# Shaping a minibinder against a viral Rep endonuclease domain

The target is the endonuclease domain of the replication-associated protein (Rep) of Beet curly top virus.

Target sequence: RIQAKNIFLTYPQCSLSKEEALEQIQGIQLSSNKKYIKIARELHEDGQPHLHVLLQLEGKVQITNIRLFDLVSPTRSAHFHPNIQGAKSSSDVKSYVDKDGDTIEWGEF

Starting binder: QDFDALFPEEAFAGFPPETARAFRRIFRFRFRDARESGFSAEEIRRNFRELLRRLQRAARRAQQ

Predicted starting complex, target first:
Amino acid sequence: RIQAKNIFLTYPQCSLSKEEALEQIQGIQLSSNKKYIKIARELHEDGQPHLHVLLQLEGKVQITNIRLFDLVSPTRSAHFHPNIQGAKSSSDVKSYVDKDGDTIEWGEF
Amino acid sequence: QDFDALFPEEAFAGFPPETARAFRRIFRFRFRDARESGFSAEEIRRNFRELLRRLQRAARRAQQ
């Protein structure tokens, strides 16, 4: 249903660390290699932490299973389902990559 | 089918029960998607076992 090589994932109310989320996302097997991942941790208006992820792939993949990117807390009975969006423009991607703050990166943009 | 034989509930015993069920459900979806994408069951099993091992270590440390 989504076909893109730049994918935004938003995990609302997600208490996983950026490093834990990165490890789980890297473990998801996709039909194209992962090129770049940037994860930002932010507090939203509800006071709850959110994780925002840009996942950039080498080529386009089709995502039909909306649970493919679900993450799980290894220590609690909690799982985190993301909002999944394909990037609509290169300017949206670049704005995200330029984002400062509580972030980590993997790979090369 | 093949997933249940490769990843029985015992494979997730290092987690709290609800966590184990959630991981197993997610791994089942990912297994199906990876098979449809052309990955062999053995490739998927190897990838999942490595991830699962790392997560089990994290769960044990956090219980202290």

Every structure and every effect on binding described here is a computer prediction, not a measurement.

## 1. Position 19

Q: In the binder's first helix, Thr19 rests against target Pro74 and hydrogen-bonds to the backbone of target Arg76. What happens on changing threonine 19 to tryptophan?

A: Predicted binding is slightly reduced, so the starting design stays. No reliable bound arrangement emerges. The large indole may be hard to fit beside this target loop.

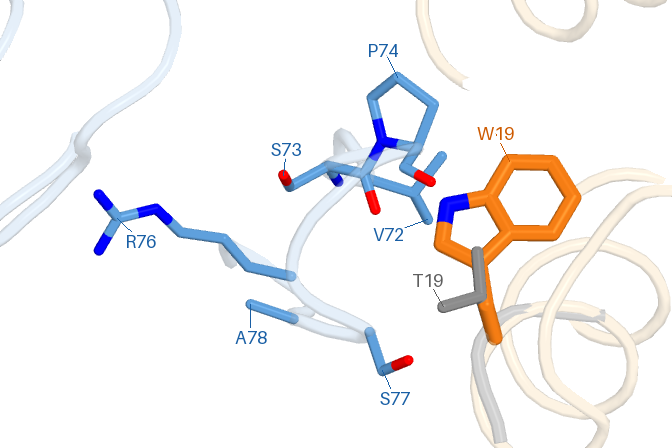
Threonine 19 to tryptophan near target Pro74, Arg76 and Ser77, with the old side chain gray, the new one orange and target residues blue. Throughout, dashed lines are the polar contacts of just the one model drawn; a bond that most other predictions lack is treated as absent in the text.

## 2. Position 26

Q: Binder Ile26, further along that helix, contacts target Asp70 and Val72. Does changing isoleucine 26 to valine matter?

A: Predicted binding is essentially unchanged, and the starting design is kept. Valine touches target Val72 but not Asp70, while binder Phe23 and Leu51 gain contacts with target Ser73 and Gly27, respectively, perhaps compensating.

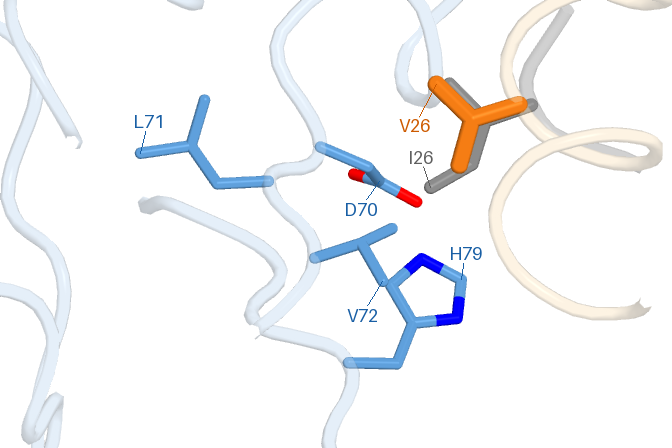
Isoleucine 26 to valine, beside target Asp70, Val72 and His79.

## 3. Positions 15, 22 and 63

Q: Binder loop residue Phe15 lies against target Pro74, first-helix Ala22 meets target Val72, and second-helix Gln63 has no steady partner. What follows from phenylalanine 15 to leucine, alanine 22 to leucine and glutamine 63 to arginine?

A: The combination is predicted to diminish binding and is dropped. The binder's placement becomes uncertain. Leucine may crowd the space alanine occupied, but no substitution can be blamed individually.

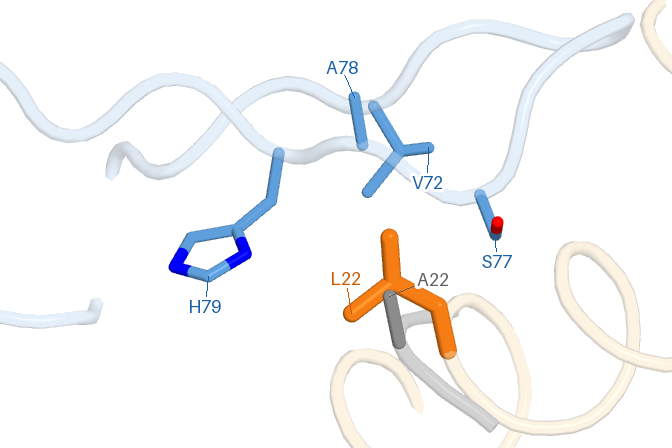
Alanine 22 to leucine, near target Val72, Ser77 and His79.

## 4. Positions 19, 23 and 48

Q: Binder Thr19 contacts target Pro74 and Arg76, its helix neighbour Phe23 meets target Val72 and Pro74, and second-helix Phe48 grazes target Gln29. How do threonine 19 to leucine, phenylalanine 23 to tryptophan and phenylalanine 48 to glutamine fare?

A: The modelled interface holds about level, leaving the starting design in place. Leu19 lies along the target from Val72 to Thr75, Trp23 touches target Gln24 and Val72, and Gln48 has no lasting contact. The added packing may be offset by losses, including position 19's hydrogen bond and binder Phe15's contact with target Pro74.

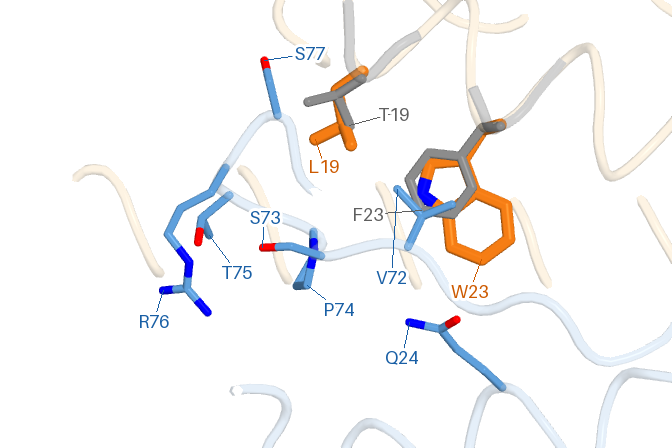
Threonine 19 to leucine and phenylalanine 23 to tryptophan, with target Gln24 and Val72 through Ser77.

## 5. Positions 23, 47 and 54

Q: Binder Phe23 covers target Val72 and Pro74. On the second helix, Asn47 hydrogen-bonds to target Gly27's backbone and touches target Gln29, while Arg54 meets target Glu23. What comes of phenylalanine 23 to leucine, asparagine 47 to serine and arginine 54 to aspartate?

A: Predicted binding is reduced, and none is retained. The complex is too uncertain to assign contacts. Serine may fall short of the target backbone, aspartate may repel target Glu23, or the aromatic ring may be missed.

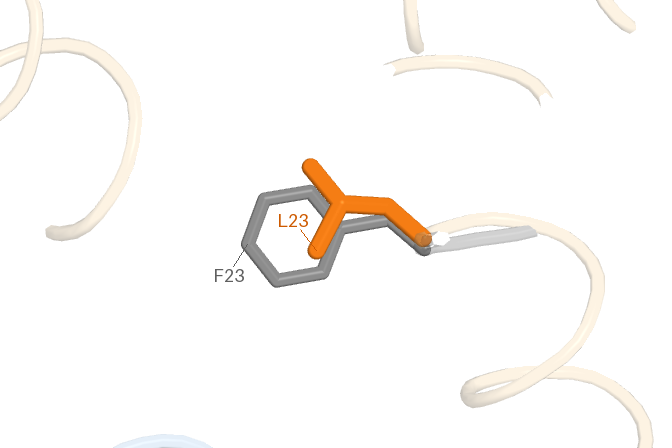
Phenylalanine 23 to leucine, with the old binder overlaid on the new pose and no target residue near enough to draw.

## 6. Position 33

Q: Asp33, on the binder's first helix, sits against target Leu68. What is the effect of aspartate 33 to histidine?

A: This substitution is predicted to boost binding, giving the best design so far. His33 still touches target Leu68, while binder Phe29 and Ser37 now reach target Asn65 and Ser31, respectively. A carboxylate is costly to shield from water, so a largely neutral side chain probably suits this leucine neighbour better.

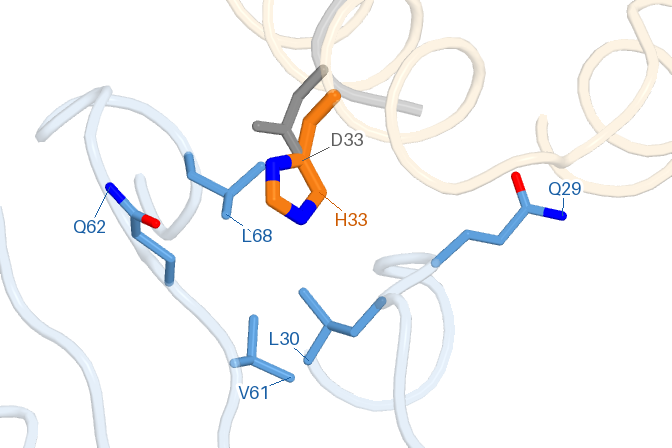
Aspartate 33 to histidine, among target Gln29, Leu30 and Leu68.

## 7. Position 34

Q: The next binder residue, Ala34, only brushes target Gln29. What does alanine 34 to leucine do?

A: The modelled interface deteriorates sharply, so alanine stays. No dependable binding geometry remains. Possibly there is room for little more than a methyl group, and leucine disturbs the interface or the binder's own fold.

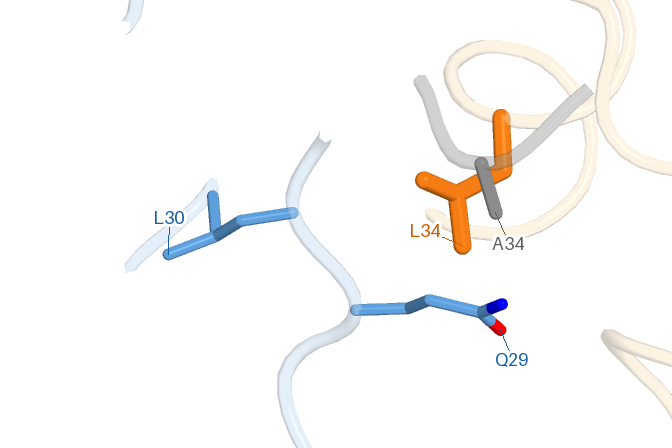
Alanine 34 to leucine, next to target Gln29 and Leu30.

## 8. Position 33

Q: Binder His33 leans on target Leu68. How does histidine 33 to asparagine compare?

A: Predicted binding is about the same, and histidine is kept. Asn33 preserves that contact and hydrogen-bonds to target Gln29's backbone, while binder Ile26 loses target Val72. Because asparagine resembles aspartate without the charge, the earlier gain likely owes more to removing charge than to adding a ring.

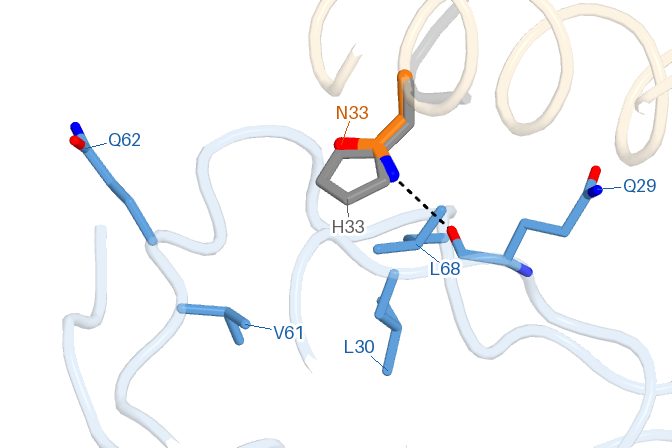
Histidine 33 to asparagine, with target Gln29, Leu30 and Leu68.

## 9. Positions 22, 54 and 55

Q: Binder Ala22 contacts target Val72. On the second helix, Arg54 now only skims target Glu23, and Leu55 meets target Gln24. What results from alanine 22 to asparagine, arginine 54 to tryptophan and leucine 55 to methionine?

A: Predicted binding is improved, and all three join His33 in the best design so far. Asn22 touches target His79, Trp54 lies against target Pro74, and Met55 reaches target Val72 and Pro74. Binder Thr19 loses its hydrogen bond, while binder Phe23 gains target Ser77 and Ala78.

Aromatic rings pair well with proline, and flexible methionine adapts to nonpolar surfaces. Better coverage of this hydrophobic patch is a plausible explanation, though the substitutions are not tested separately.

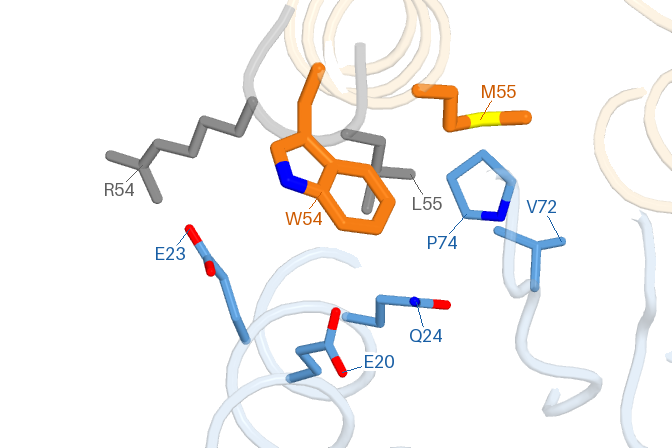
Leucine 55 to methionine and arginine 54 to tryptophan, near target Glu23, Gln24, Val72 and Pro74.

## 10. Positions 26, 30 and 43

Q: Binder Ile26 touches target Asp70 and His79. A turn away, Arg30 lies against target Ile28 and hydrogen-bonds to the backbone of target Leu68 and Asp70. Second-helix Glu43 has a backbone hydrogen bond with target Gln29. What about isoleucine 26 to tyrosine, arginine 30 to leucine and glutamate 43 to serine?

A: Together they are predicted to diminish binding greatly and are discarded. The binder finds no trustworthy placement. Leucine cannot reproduce arginine's side-chain hydrogen bonds, making it a reasonable suspect, although the bulky tyrosine could also contribute.

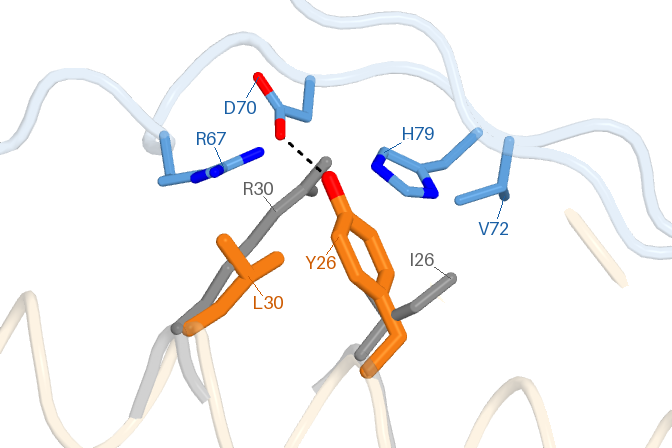
Arginine 30 to leucine and isoleucine 26 to tyrosine near target Arg67, Asp70, Val72 and His79, with the old binder overlaid on the new pose.

## 11. Positions 22, 25 and 48

Q: Binder Asn22 contacts target His79, first-helix Arg25 has no consistent partner, and Phe48 scarcely reaches target Gln29. Where do asparagine 22 to threonine, arginine 25 to tyrosine and phenylalanine 48 to tyrosine lead?

A: The modelled interface deteriorates, so design 9 stands. Thr22 touches target Val72, Ser77 and His79 and hydrogen-bonds to that serine's backbone. Tyr25 grazes target Arg67, and Tyr48 hydrogen-bonds to target Gly27's backbone. These seemingly useful contacts do not explain the decline.

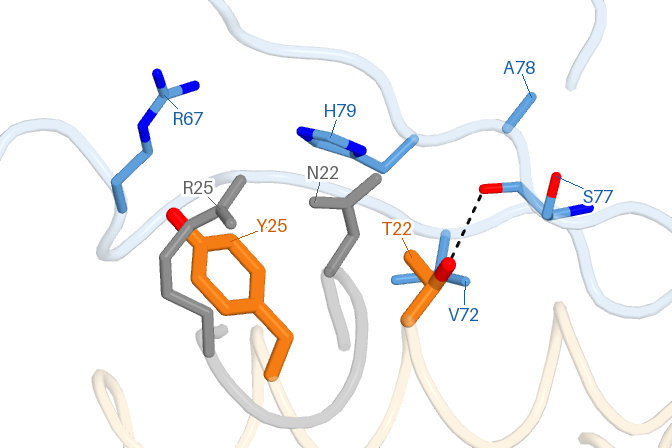
Asparagine 22 to threonine and arginine 25 to tyrosine, with target Arg67, Val72, Ser77 and His79.

## 12. Position 43

Q: Binder Glu43 shares a backbone hydrogen bond with target Gln29. What changes with glutamate 43 to glutamine?

A: Predicted binding is practically unchanged, and glutamate remains. The bond persists, as expected if it depends little on the side chain's charge.

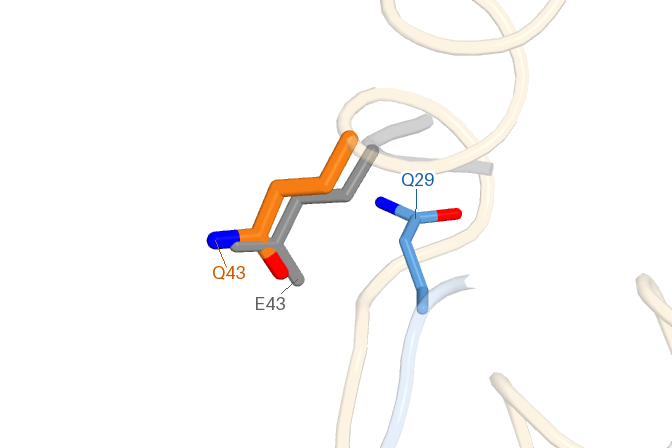
Glutamate 43 to glutamine, beside target Gln29.

## 13. Positions 9, 19 and 29

Q: Binder loop residue Glu9 makes no regular target contact. In the first helix, Thr19 now touches target Ser77, and Phe29 meets target Asn65 and Arg67. How does the design respond to glutamate 9 to proline, threonine 19 to serine and phenylalanine 29 to valine?

A: The modelled interface improves, making this the best design so far. Ser19 keeps the contact with target Ser77 and adds a hydrogen bond to its backbone. Val29 retains its partners and also reaches target Leu68, while Pro9 still has none. Smaller side chains may let the helix settle closer, and proline may stiffen the loop, but their shares are unknown.

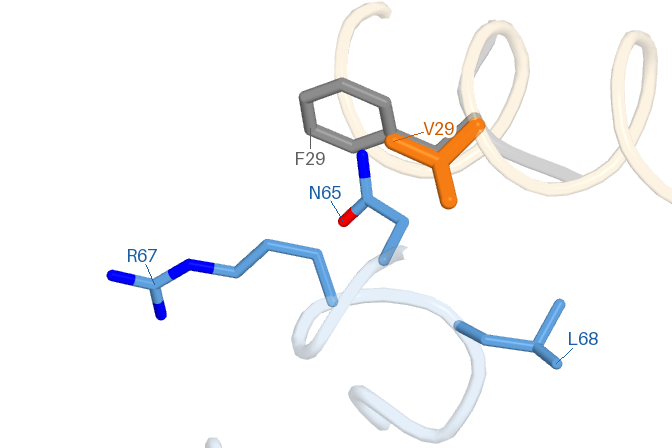
Phenylalanine 29 to valine, facing target Asn65, Arg67 and Leu68.

## 14. Position 19

Q: Binder Ser19 touches target Ser77 and hydrogen-bonds to its backbone. What happens with serine 19 to asparagine?

A: There is little change in predicted binding, so serine stays. Asn19 bonds instead to the backbone of target Pro74 and Arg76, while binder Arg30 loses its bond to target Asp70. This target loop seems to offer small polar residues alternative partners.

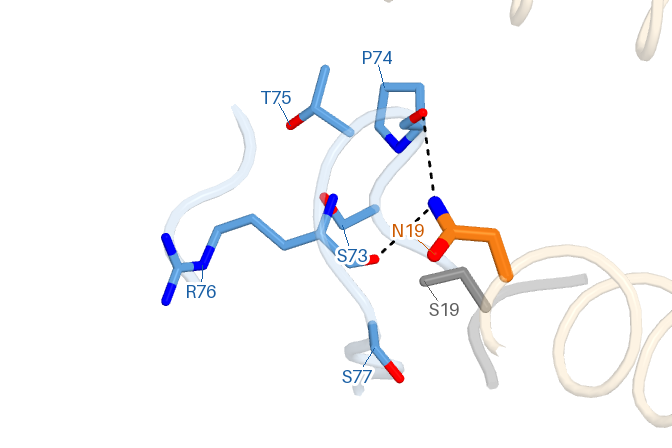
Serine 19 to asparagine along target Ser73 through Ser77, with the old binder overlaid on the new pose.

## 15. Positions 26, 37 and 50

Q: On the binder's first helix, Ile26 contacts target Asp70 and His79, and Ser37 meets target Ser31. Second-helix Glu50 has no stable target contact. What do isoleucine 26 to valine, serine 37 to glutamine and glutamate 50 to lysine bring?

A: Predicted binding stays roughly level, and the substitutions are not adopted. Val26 shifts to target Val72, Gln37 keeps target Ser31, and Lys50 remains unengaged. As in design 2, valine appears tolerated at position 26.

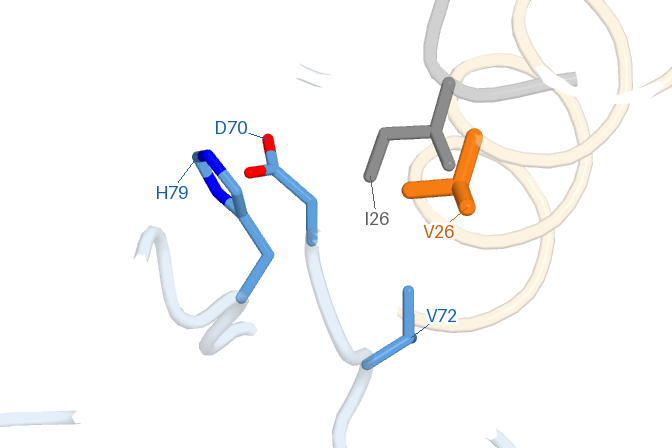
Isoleucine 26 to valine, near target Asp70, Val72 and His79.

## What the predictions favor

Design 13 is the overall best, with a confidently modelled interface and predicted binding greatly improved over the start. It carries Pro9, Ser19, Asn22, Val29, His33, Trp54 and Met55.

Final binder: QDFDALFPPEAFAGFPPESARNFRRIFRVRFRHARESGFSAEEIRRNFRELLRWMQRAARRAQQ

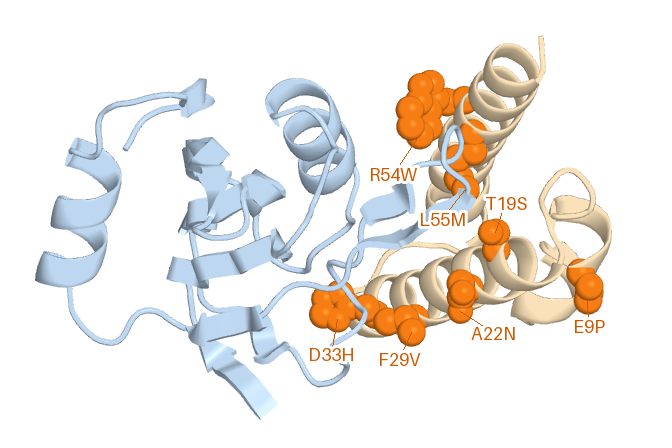
The whole final complex, with the target pale blue, the binder pale orange and side chains that differ from the start as orange spheres.

The predictions favor aromatic and other nonpolar side chains over target Val72 and Pro74, supplied by binder Phe23, Trp54 and Met55. Beside target Leu68, they favor a neutral residue at binder position 33, where histidine and asparagine perform similarly. Compact branched side chains fit binder positions 26 and 29, although Val29, like Trp54 and Met55, is supported only as part of a group.

Around this packing, the favored design hydrogen-bonds to the target's backbone: binder Arg30 to target Leu68 and Asp70, binder Asn47 to target Gly27, and a small polar residue at position 19 to target Ser77. Designs replacing Arg30 or Asn47 have reduced predicted binding, albeit alongside other substitutions.

The predictions argue against aspartate at binder position 33, the bulk of leucine at 34 and, more mildly, tryptophan at 19. Extra contacts alone are a poor guide, since a design can add hydrogen bonds and still be predicted to bind less well.